Client: A lone histidine sits where a loop meets a helix in my target, cytochrome b-c1 complex subunit 6 from Trichuris. How does my antibody Fv approach that site?

Target: MAEEEIQDPLQKLREKCKEDPCGKFVQALGVCTERVLSRKSTEENCHDEVVDLMTCVDKCAVSRAFKMLK

Starting Fv: VH: EVQLVESGGDLVKPGGSLKLSCAASGFTFSNYMMSWVRQTPDKRLEWVATITSDGSKTYYPDTVKGRFTISRDNAKNTLYLQMSSLKSEDTAMYYCTRIGNPGQPNFLWMDYWGQGTSVTVSS VL: NIMMTQSPSSLAVSAGEKVTMNCKSSQSLYNSNVQLILLAWYQQKPGQSPKLLIYWASNRASGVPDRFTGSGSGTDFTLTISSVQTEDLAVYYCHQLLRLDSRTFGGGTKLEIK

Computed backbone of the complex, before any changes:
Amino acid sequence: MAEEEIQDPLQKLREKCKEDPCGKFVQALGVCTERVLSRKSTEENCHDEVVDLMTCVDKCAVSRAFKMLK
Amino acid sequence: EVQLVESGGDLVKPGGSLKLSCAASGFTFSNYMMSWVRQTPDKRLEWVATITSDGSKTYYPDTVKGRFTISRDNAKNTLYLQMSSLKSEDTAMYYCTRIGNPGQPNFLWMDYWGQGTSVTVSS
Amino acid sequence: NIMMTQSPSSLAVSAGEKVTMNCKSSQSLYNSNVQLILLAWYQQKPGQSPKLLIYWASNRASGVPDRFTGSGSGTDFTLTISSVQTEDLAVYYCHQLLRLDSRTFGGGTKLEIK
């Protein structure tokens, strides 16, 4: 019996977008996160990196979702 | 395919020393942070050590700090754990783990685990 | 160290049933500097090594079926399996990463299939 689950296409599109084309923003956030978490306390944050990643992912996922509706 | 193969587990007496090895293949070892996690006989998981990709920084919980040393040889694709002043509480299955790197969505989490090598500390 | 408490310690259900298990941390796992919830779930099937299941509280790792859902925030987290399959027999661990020198696991929840 093959599993036929209700697909969560928007979440899957967002994950694919993190690999391509948004991989460089995932990397930038990861580098920042590792640096912040290596310290007991710091004023450094990763807000710009989060915004950059989410902006890329949102644009990519919306674009691909519209193509699927046509 | 990513493979992590631990070795060097043994039966040792309290106060003894042991060096574990983990042979890595199927990925660019020098790009990844690596870690050791142990599973005690009661099935609890305990993080033991982490080392940065270039080996420049190491992290330990207080339970093993000063007794255990994580190290790596990037030319040999090998991770090590030197254990000393061993106690019965150190009895566990020791897993070599890879930590996802910043280019991955799951970065900082342990994404691949070896099969483990068994260490028993008993008089 | 941050204490991670899981409940229940074990449970048994029939295939097809919904399962919910909980994880509670002694401190908030949200880090505002990185805007991430520093929690993951691991699955360990009998005779196997642990496998990453959920990261950042709610993201499924590659290859993890849609029936697995992570949720929660702050100090209270939930792993839900919407329709348990026989291959889901495992111990499930939550794991926190507040700092690189602070990585602790919960005591685990053992899931059995009747």

Consultant: The structures and all effects on binding here are computed, not measured. Numbering runs sequentially along each chain. I label antibody residues heavy-chain or light-chain, and unlabelled ones belong to the target.

CDR-L1 hydrogen-bonds to that histidine, H47, and to the loop before it. CDR-H3 lies along the helix around G30 and T33, while CDR-L3 meets L37, S38 and K40.

Client: What does light-chain L98T do?

Consultant: It ranks better and becomes the current lead. Both leucine and the smaller, polar threonine only graze L37 from CDR-L3, so local contacts don't explain the gain. Elsewhere, D8 forms a salt bridge with light-chain R60 but also nears the like-charged light-chain D66.

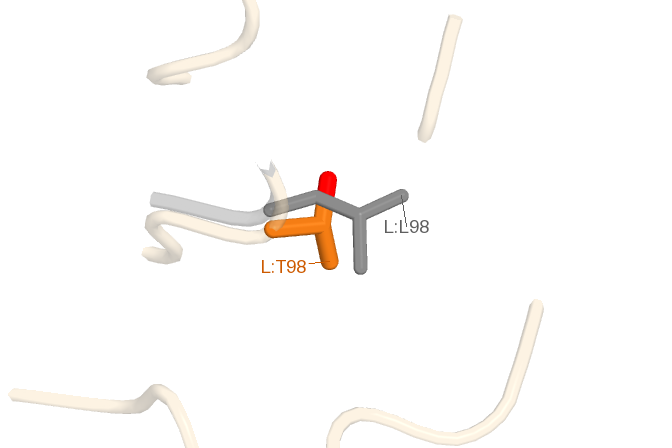
Light-chain L98T, old side chain gray and new orange, with no target residue close enough to be drawn in blue. Throughout, dashed lines are the polar contacts of just the one model drawn; the text goes by what most predictions agree on, which may be fewer bonds.

Client: And heavy-chain F107V?

Consultant: That is predicted to destabilize the complex. The CDR-H3 phenylalanine rests against L29, G30 and T33, whereas valine hardly reaches G30. Glycine leaves a hollow on a helix surface, which a broad ring probably fills better.

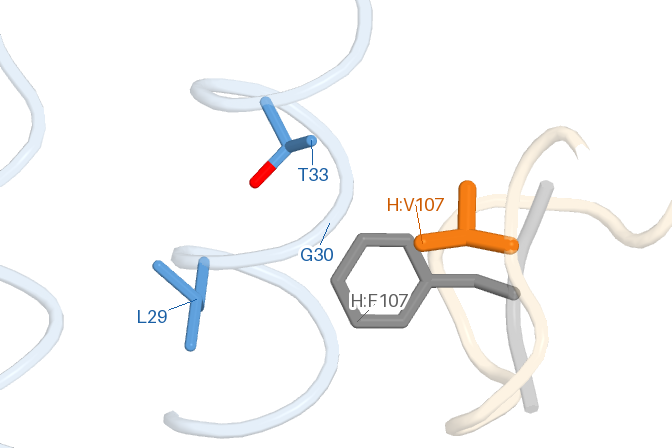
Heavy-chain F107V beside target L29, G30 and T33.

Client: What about heavy-chain Y59S/light-chain L97I?

Consultant: The variant ranks worse. Serine gives up the CDR-H2 tyrosine's faint contact with S38, and isoleucine brushes L37 as leucine does. The salt bridge to D8 also disappears. Neither substitution can be blamed separately.

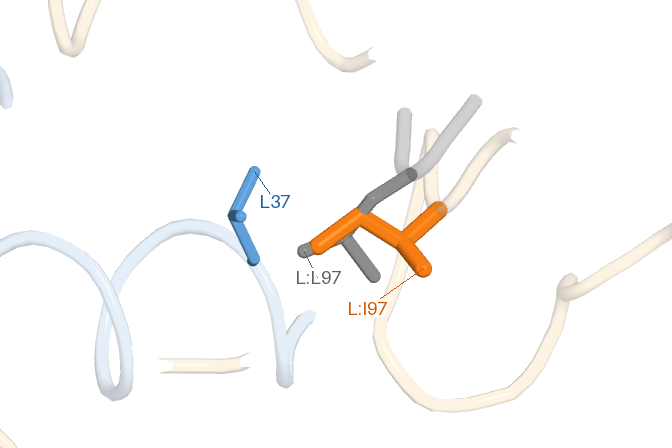
Light-chain L97I near target L37.

Client: How does light-chain N59R/L100Y fare?

Consultant: It ranks far worse, and no reliable binding arrangement emerges. In the current lead, light-chain N59 only skims Q11, E15 and K18, while light-chain L100 nestles against L37 and S38 and makes a backbone hydrogen bond with L37. Tyrosine might crowd that spot, but the arginine could also be responsible.

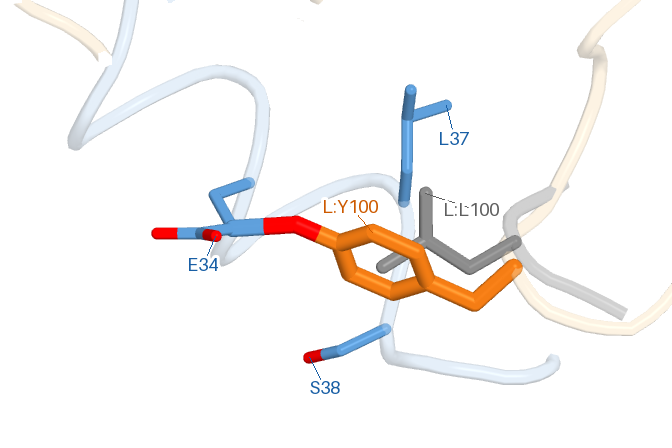
Light-chain L100Y with target E34, L37 and S38.

Client: What happens with heavy-chain P105D?

Consultant: It is predicted to destabilize the complex severely. Proline lightly touches K18 and V26; with aspartate, the antibody's placement becomes uncertain. Despite the nearby lysine, a negative charge may suit this partly hydrophobic surface poorly.

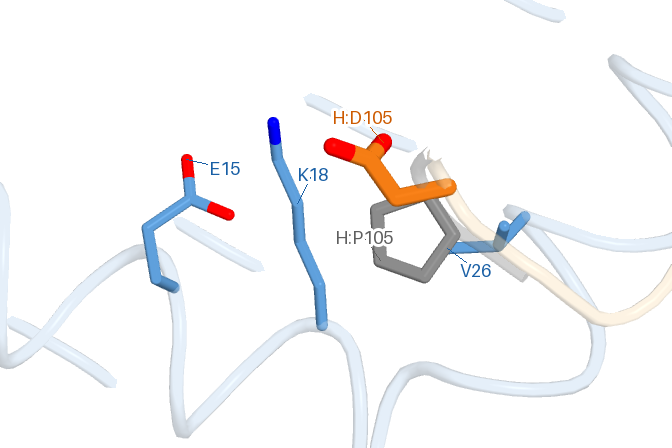
Heavy-chain P105D with target E15, K18 and V26.

Client: And heavy-chain G103N?

Consultant: It ranks worse. Glycine sits just within reach of V26 and Q27, and asparagine presses against Q27, but D8 parts from light-chain R60 and D66. The added contact may not repay the loss of glycine's backbone freedom.

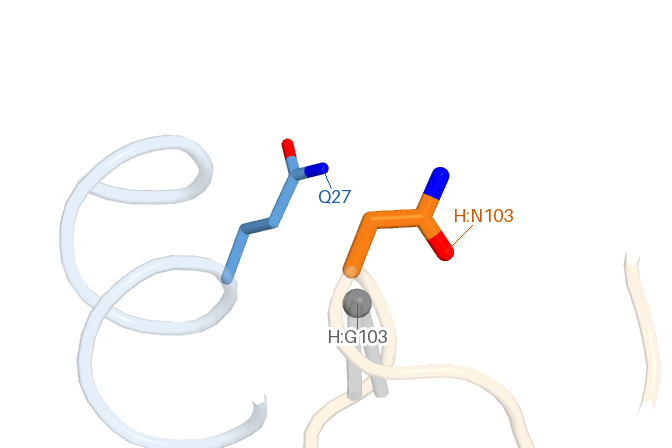
Heavy-chain G103N beside target Q27.

Client: What about light-chain L100V?

Consultant: It is predicted to destabilize the complex. Valine keeps the backbone bond to L37 and the packing with L37 and S38, though the D8 salt bridge is lost elsewhere. The local contacts offer no clear explanation.

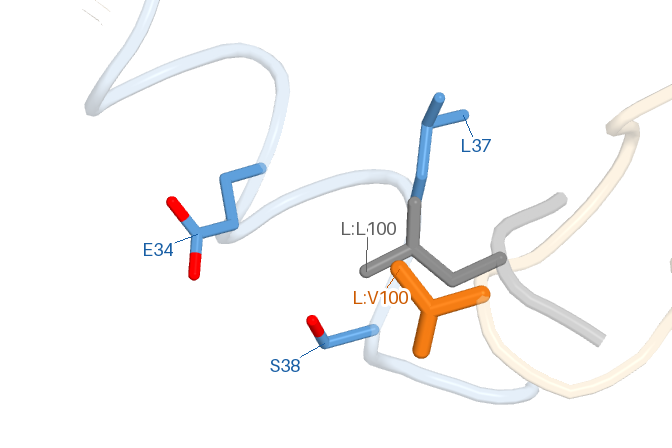
Light-chain L100V with target E34, L37 and S38.

Client: How does heavy-chain P102I compare?

Consultant: It ranks worse. Proline contacts Q27, G30 and V31, and isoleucine retains only G30 and V31. Heavy-chain F107 also loses T33, and heavy-chain L108 loses T33 and E34. Branching next to the backbone may shift CDR-H3 away from the helix.

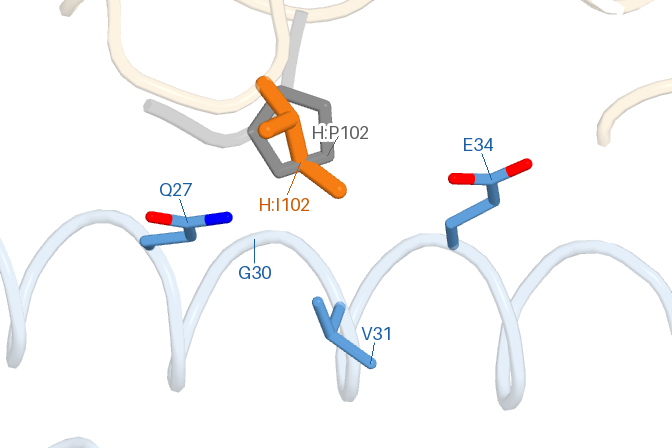
Heavy-chain P102I with target Q27, G30, V31 and E34.

Client: And light-chain S32P/V34A?

Consultant: That ranks far worse, leaving no trustworthy model of the complex. In the current lead, the serine's backbone hydrogen-bonds to H47, and the valine tucks against T33, V36 and C46. Proline lacks an amide hydrogen and constrains the loop, while alanine fills less space, so either could be the cause.

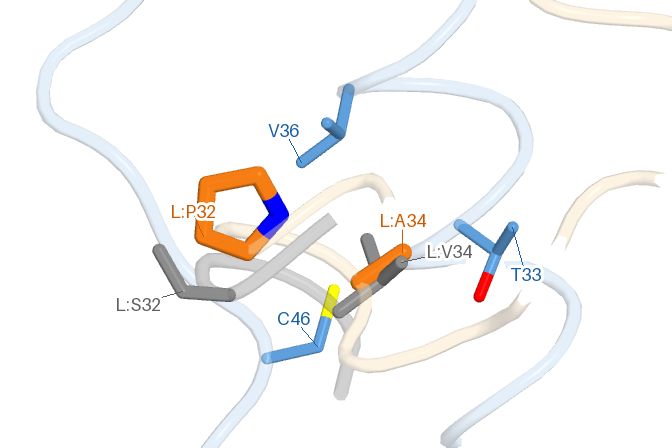
Light-chain S32P/V34A with target T33, V36 and C46.

Client: What does heavy-chain P102L do?

Consultant: It is predicted to stabilize the complex greatly, and joins light-chain L98T in the current lead. Leucine keeps G30 and V31 and trades Q27 for E34. Heavy-chain P105 now settles against K18, and heavy-chain F107 against V26. Since isoleucine ranks worse, shape probably matters more than hydrophobicity alone: leucine branches farther out, which may let the loop seat closely.

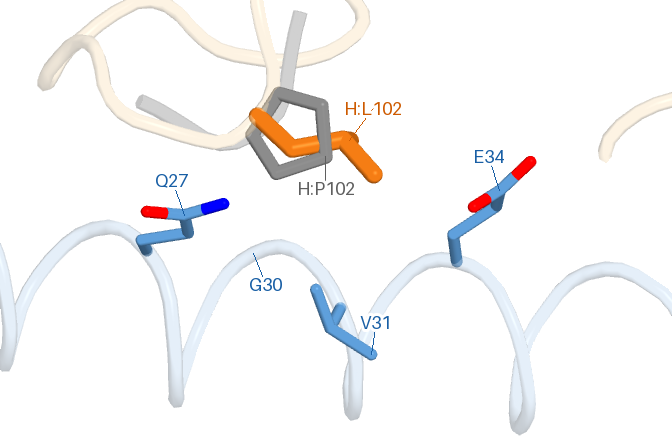
Heavy-chain P102L with target Q27, G30, V31 and E34.

Client: How about light-chain Q35N?

Consultant: It ranks worse. Glutamine hydrogen-bonds to H47 and lies against both H47 and V50, but asparagine keeps only V50. One methylene shorter, its amide apparently cannot reach the histidine.

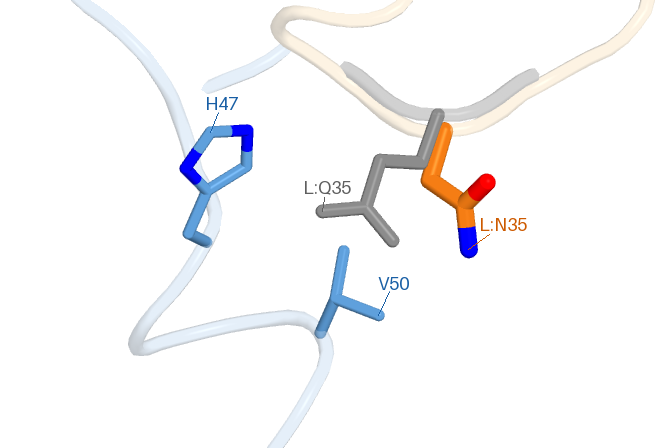
Light-chain Q35N beside target H47 and V50.

Client: And heavy-chain P105W/light-chain N33Q?

Consultant: The pair ranks better, and both enter the current lead. Tryptophan keeps K18 and extends to the hydrophobic L29 and L53. Glutamine preserves asparagine's contact with N45 and its bonds to the E44 and C46 backbone, adding packing with V36 and a hydrogen bond to the T42 backbone. Both look plausible, but this variant cannot divide the credit.

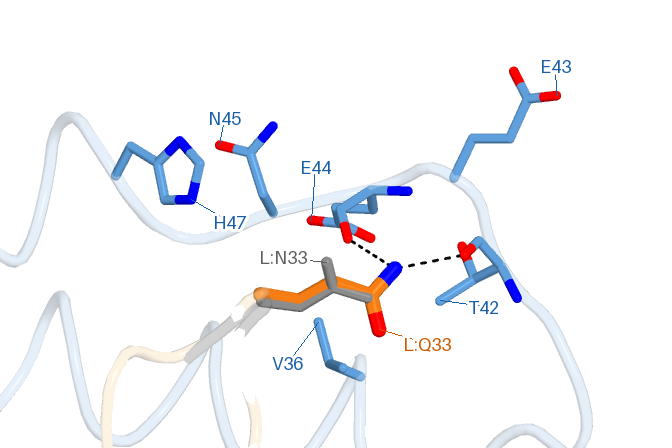
Light-chain N33Q with target V36, T42, E44, N45 and H47.

Client: What does heavy-chain W105F change?

Consultant: It ranks about the same, so tryptophan stays. Phenylalanine holds K18 and exchanges L29 and L53 for V26, while light-chain R99 loses its bond to the K40 backbone. Either aromatic ring seems able to find useful nonpolar surface.

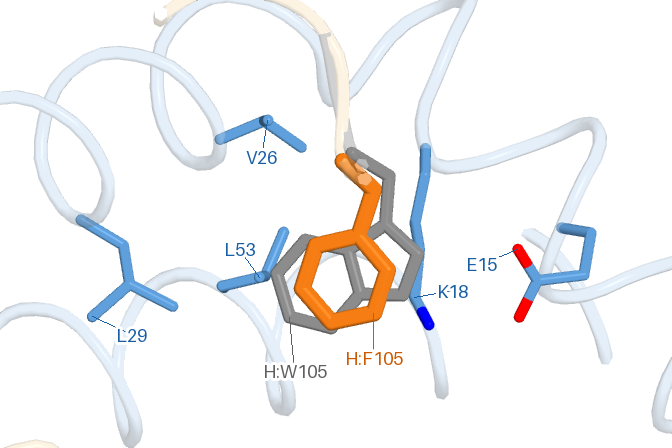
Heavy-chain W105F with target K18, V26, L29 and L53.

Client: What about heavy-chain G103L/light-chain S32R?

Consultant: The ranking is essentially unchanged, and neither is kept. Leucine makes firmer contact with Q27, but heavy-chain L102 loses E34. Arginine retains serine's backbone bond to H47. Glycine thus seems replaceable in this setting, although opposing effects could be cancelling.

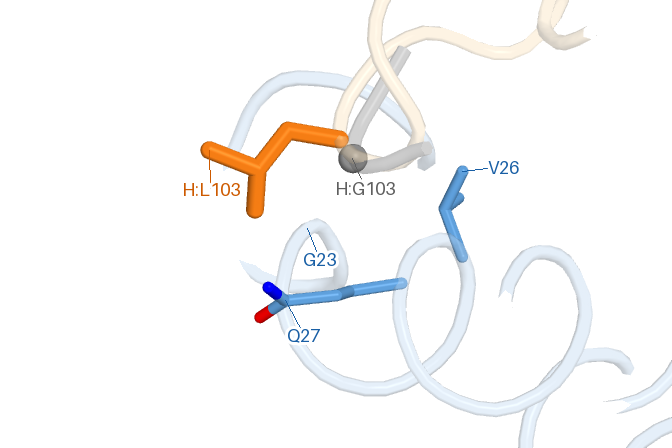
Heavy-chain G103L with target G23, V26 and Q27.

Client: And heavy-chain L102P/light-chain Q33N, restoring the starting residues there?

Consultant: It ranks about level, and the current lead stands. Proline gives up E34 but regains Q27, with a backbone hydrogen bond. Asparagine keeps N45 and C46 while losing V36, T42 and E44, and light-chain R99 loses its bonds to R39 and K40.

This variant differs from the earlier light-chain L98T lead only by heavy-chain P105W, yet matches a design ranked far above that one. The tryptophan therefore probably contributes substantially, and its benefit may overlap with the leucine's.

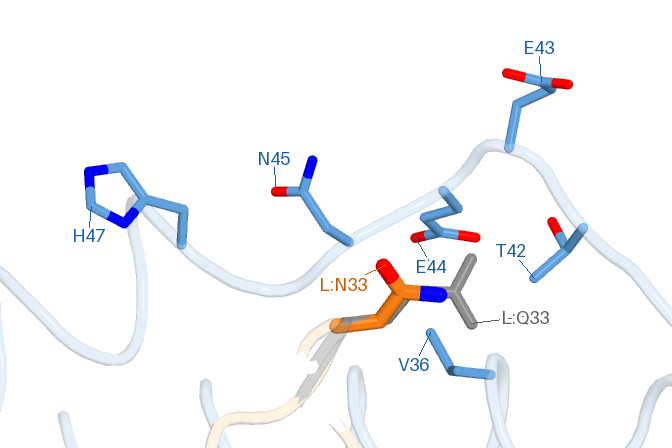
Light-chain Q33N with target V36, T42, E44, N45 and H47.

Client: How does light-chain S32A fare?

Consultant: Predicted stability is much the same, so serine remains. The bond to H47 survives, presumably because it uses the backbone and needs no hydroxyl. Light-chain R99 loses its packing with K40 at no evident cost.

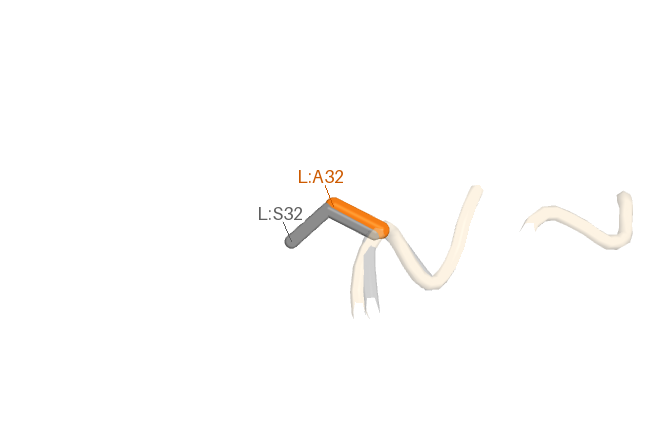
Light-chain S32A, with no target residue near enough to be drawn.

Client: Which design is best overall?

Consultant: The one with heavy-chain P102L/P105W and light-chain N33Q/L98T. It ranks far better than the start, and its interface is predicted with confidence.

Final Fv: VH: EVQLVESGGDLVKPGGSLKLSCAASGFTFSNYMMSWVRQTPDKRLEWVATITSDGSKTYYPDTVKGRFTISRDNAKNTLYLQMSSLKSEDTAMYYCTRIGNLGQWNFLWMDYWGQGTSVTVSS VL: NIMMTQSPSSLAVSAGEKVTMNCKSSQSLYNSQVQLILLAWYQQKPGQSPKLLIYWASNRASGVPDRFTGSGSGTDFTLTISSVQTEDLAVYYCHQLTRLDSRTFGGGTKLEIK

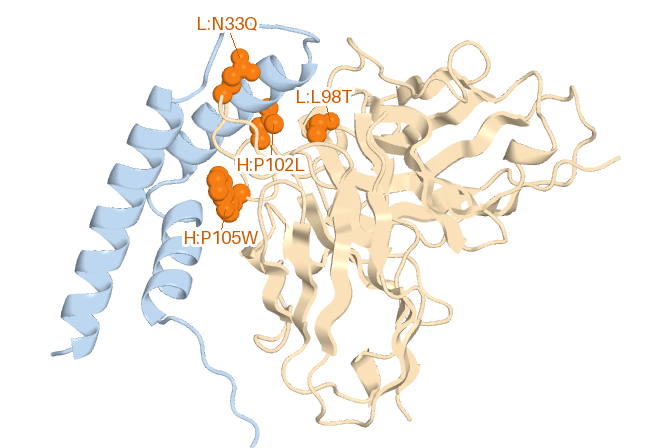
The whole final complex, target pale blue and binder pale orange, with side chains that differ from the start as orange spheres.

Client: So what does this target want from a binder?

Consultant: The predictions favor hydrophobic coverage of the helix from V26 to E34. That means phenylalanine at heavy-chain 107 over G30 and an aromatic ring at heavy-chain 105 beside K18. Leucine suits heavy-chain 102, though proline appears comparable once the tryptophan is present.

They also favor glutamine at light-chain 35 to reach H47, leucine at light-chain 100 against L37 and S38, and threonine at light-chain 98, for unclear reasons. Light-chain 33 appears to accept either amide side chain along the target loop, and light-chain 32 tolerates some variety because it bonds through its backbone.

They disfavor aspartate at heavy-chain 105, isoleucine at heavy-chain 102, asparagine at heavy-chain 103, and shorter side chains at heavy-chain 107 or light-chain 35 and 100. Light-chain S32P/V34A and light-chain N59R/L100Y carry large predicted penalties as pairs, so the starting residues are the safer choice there.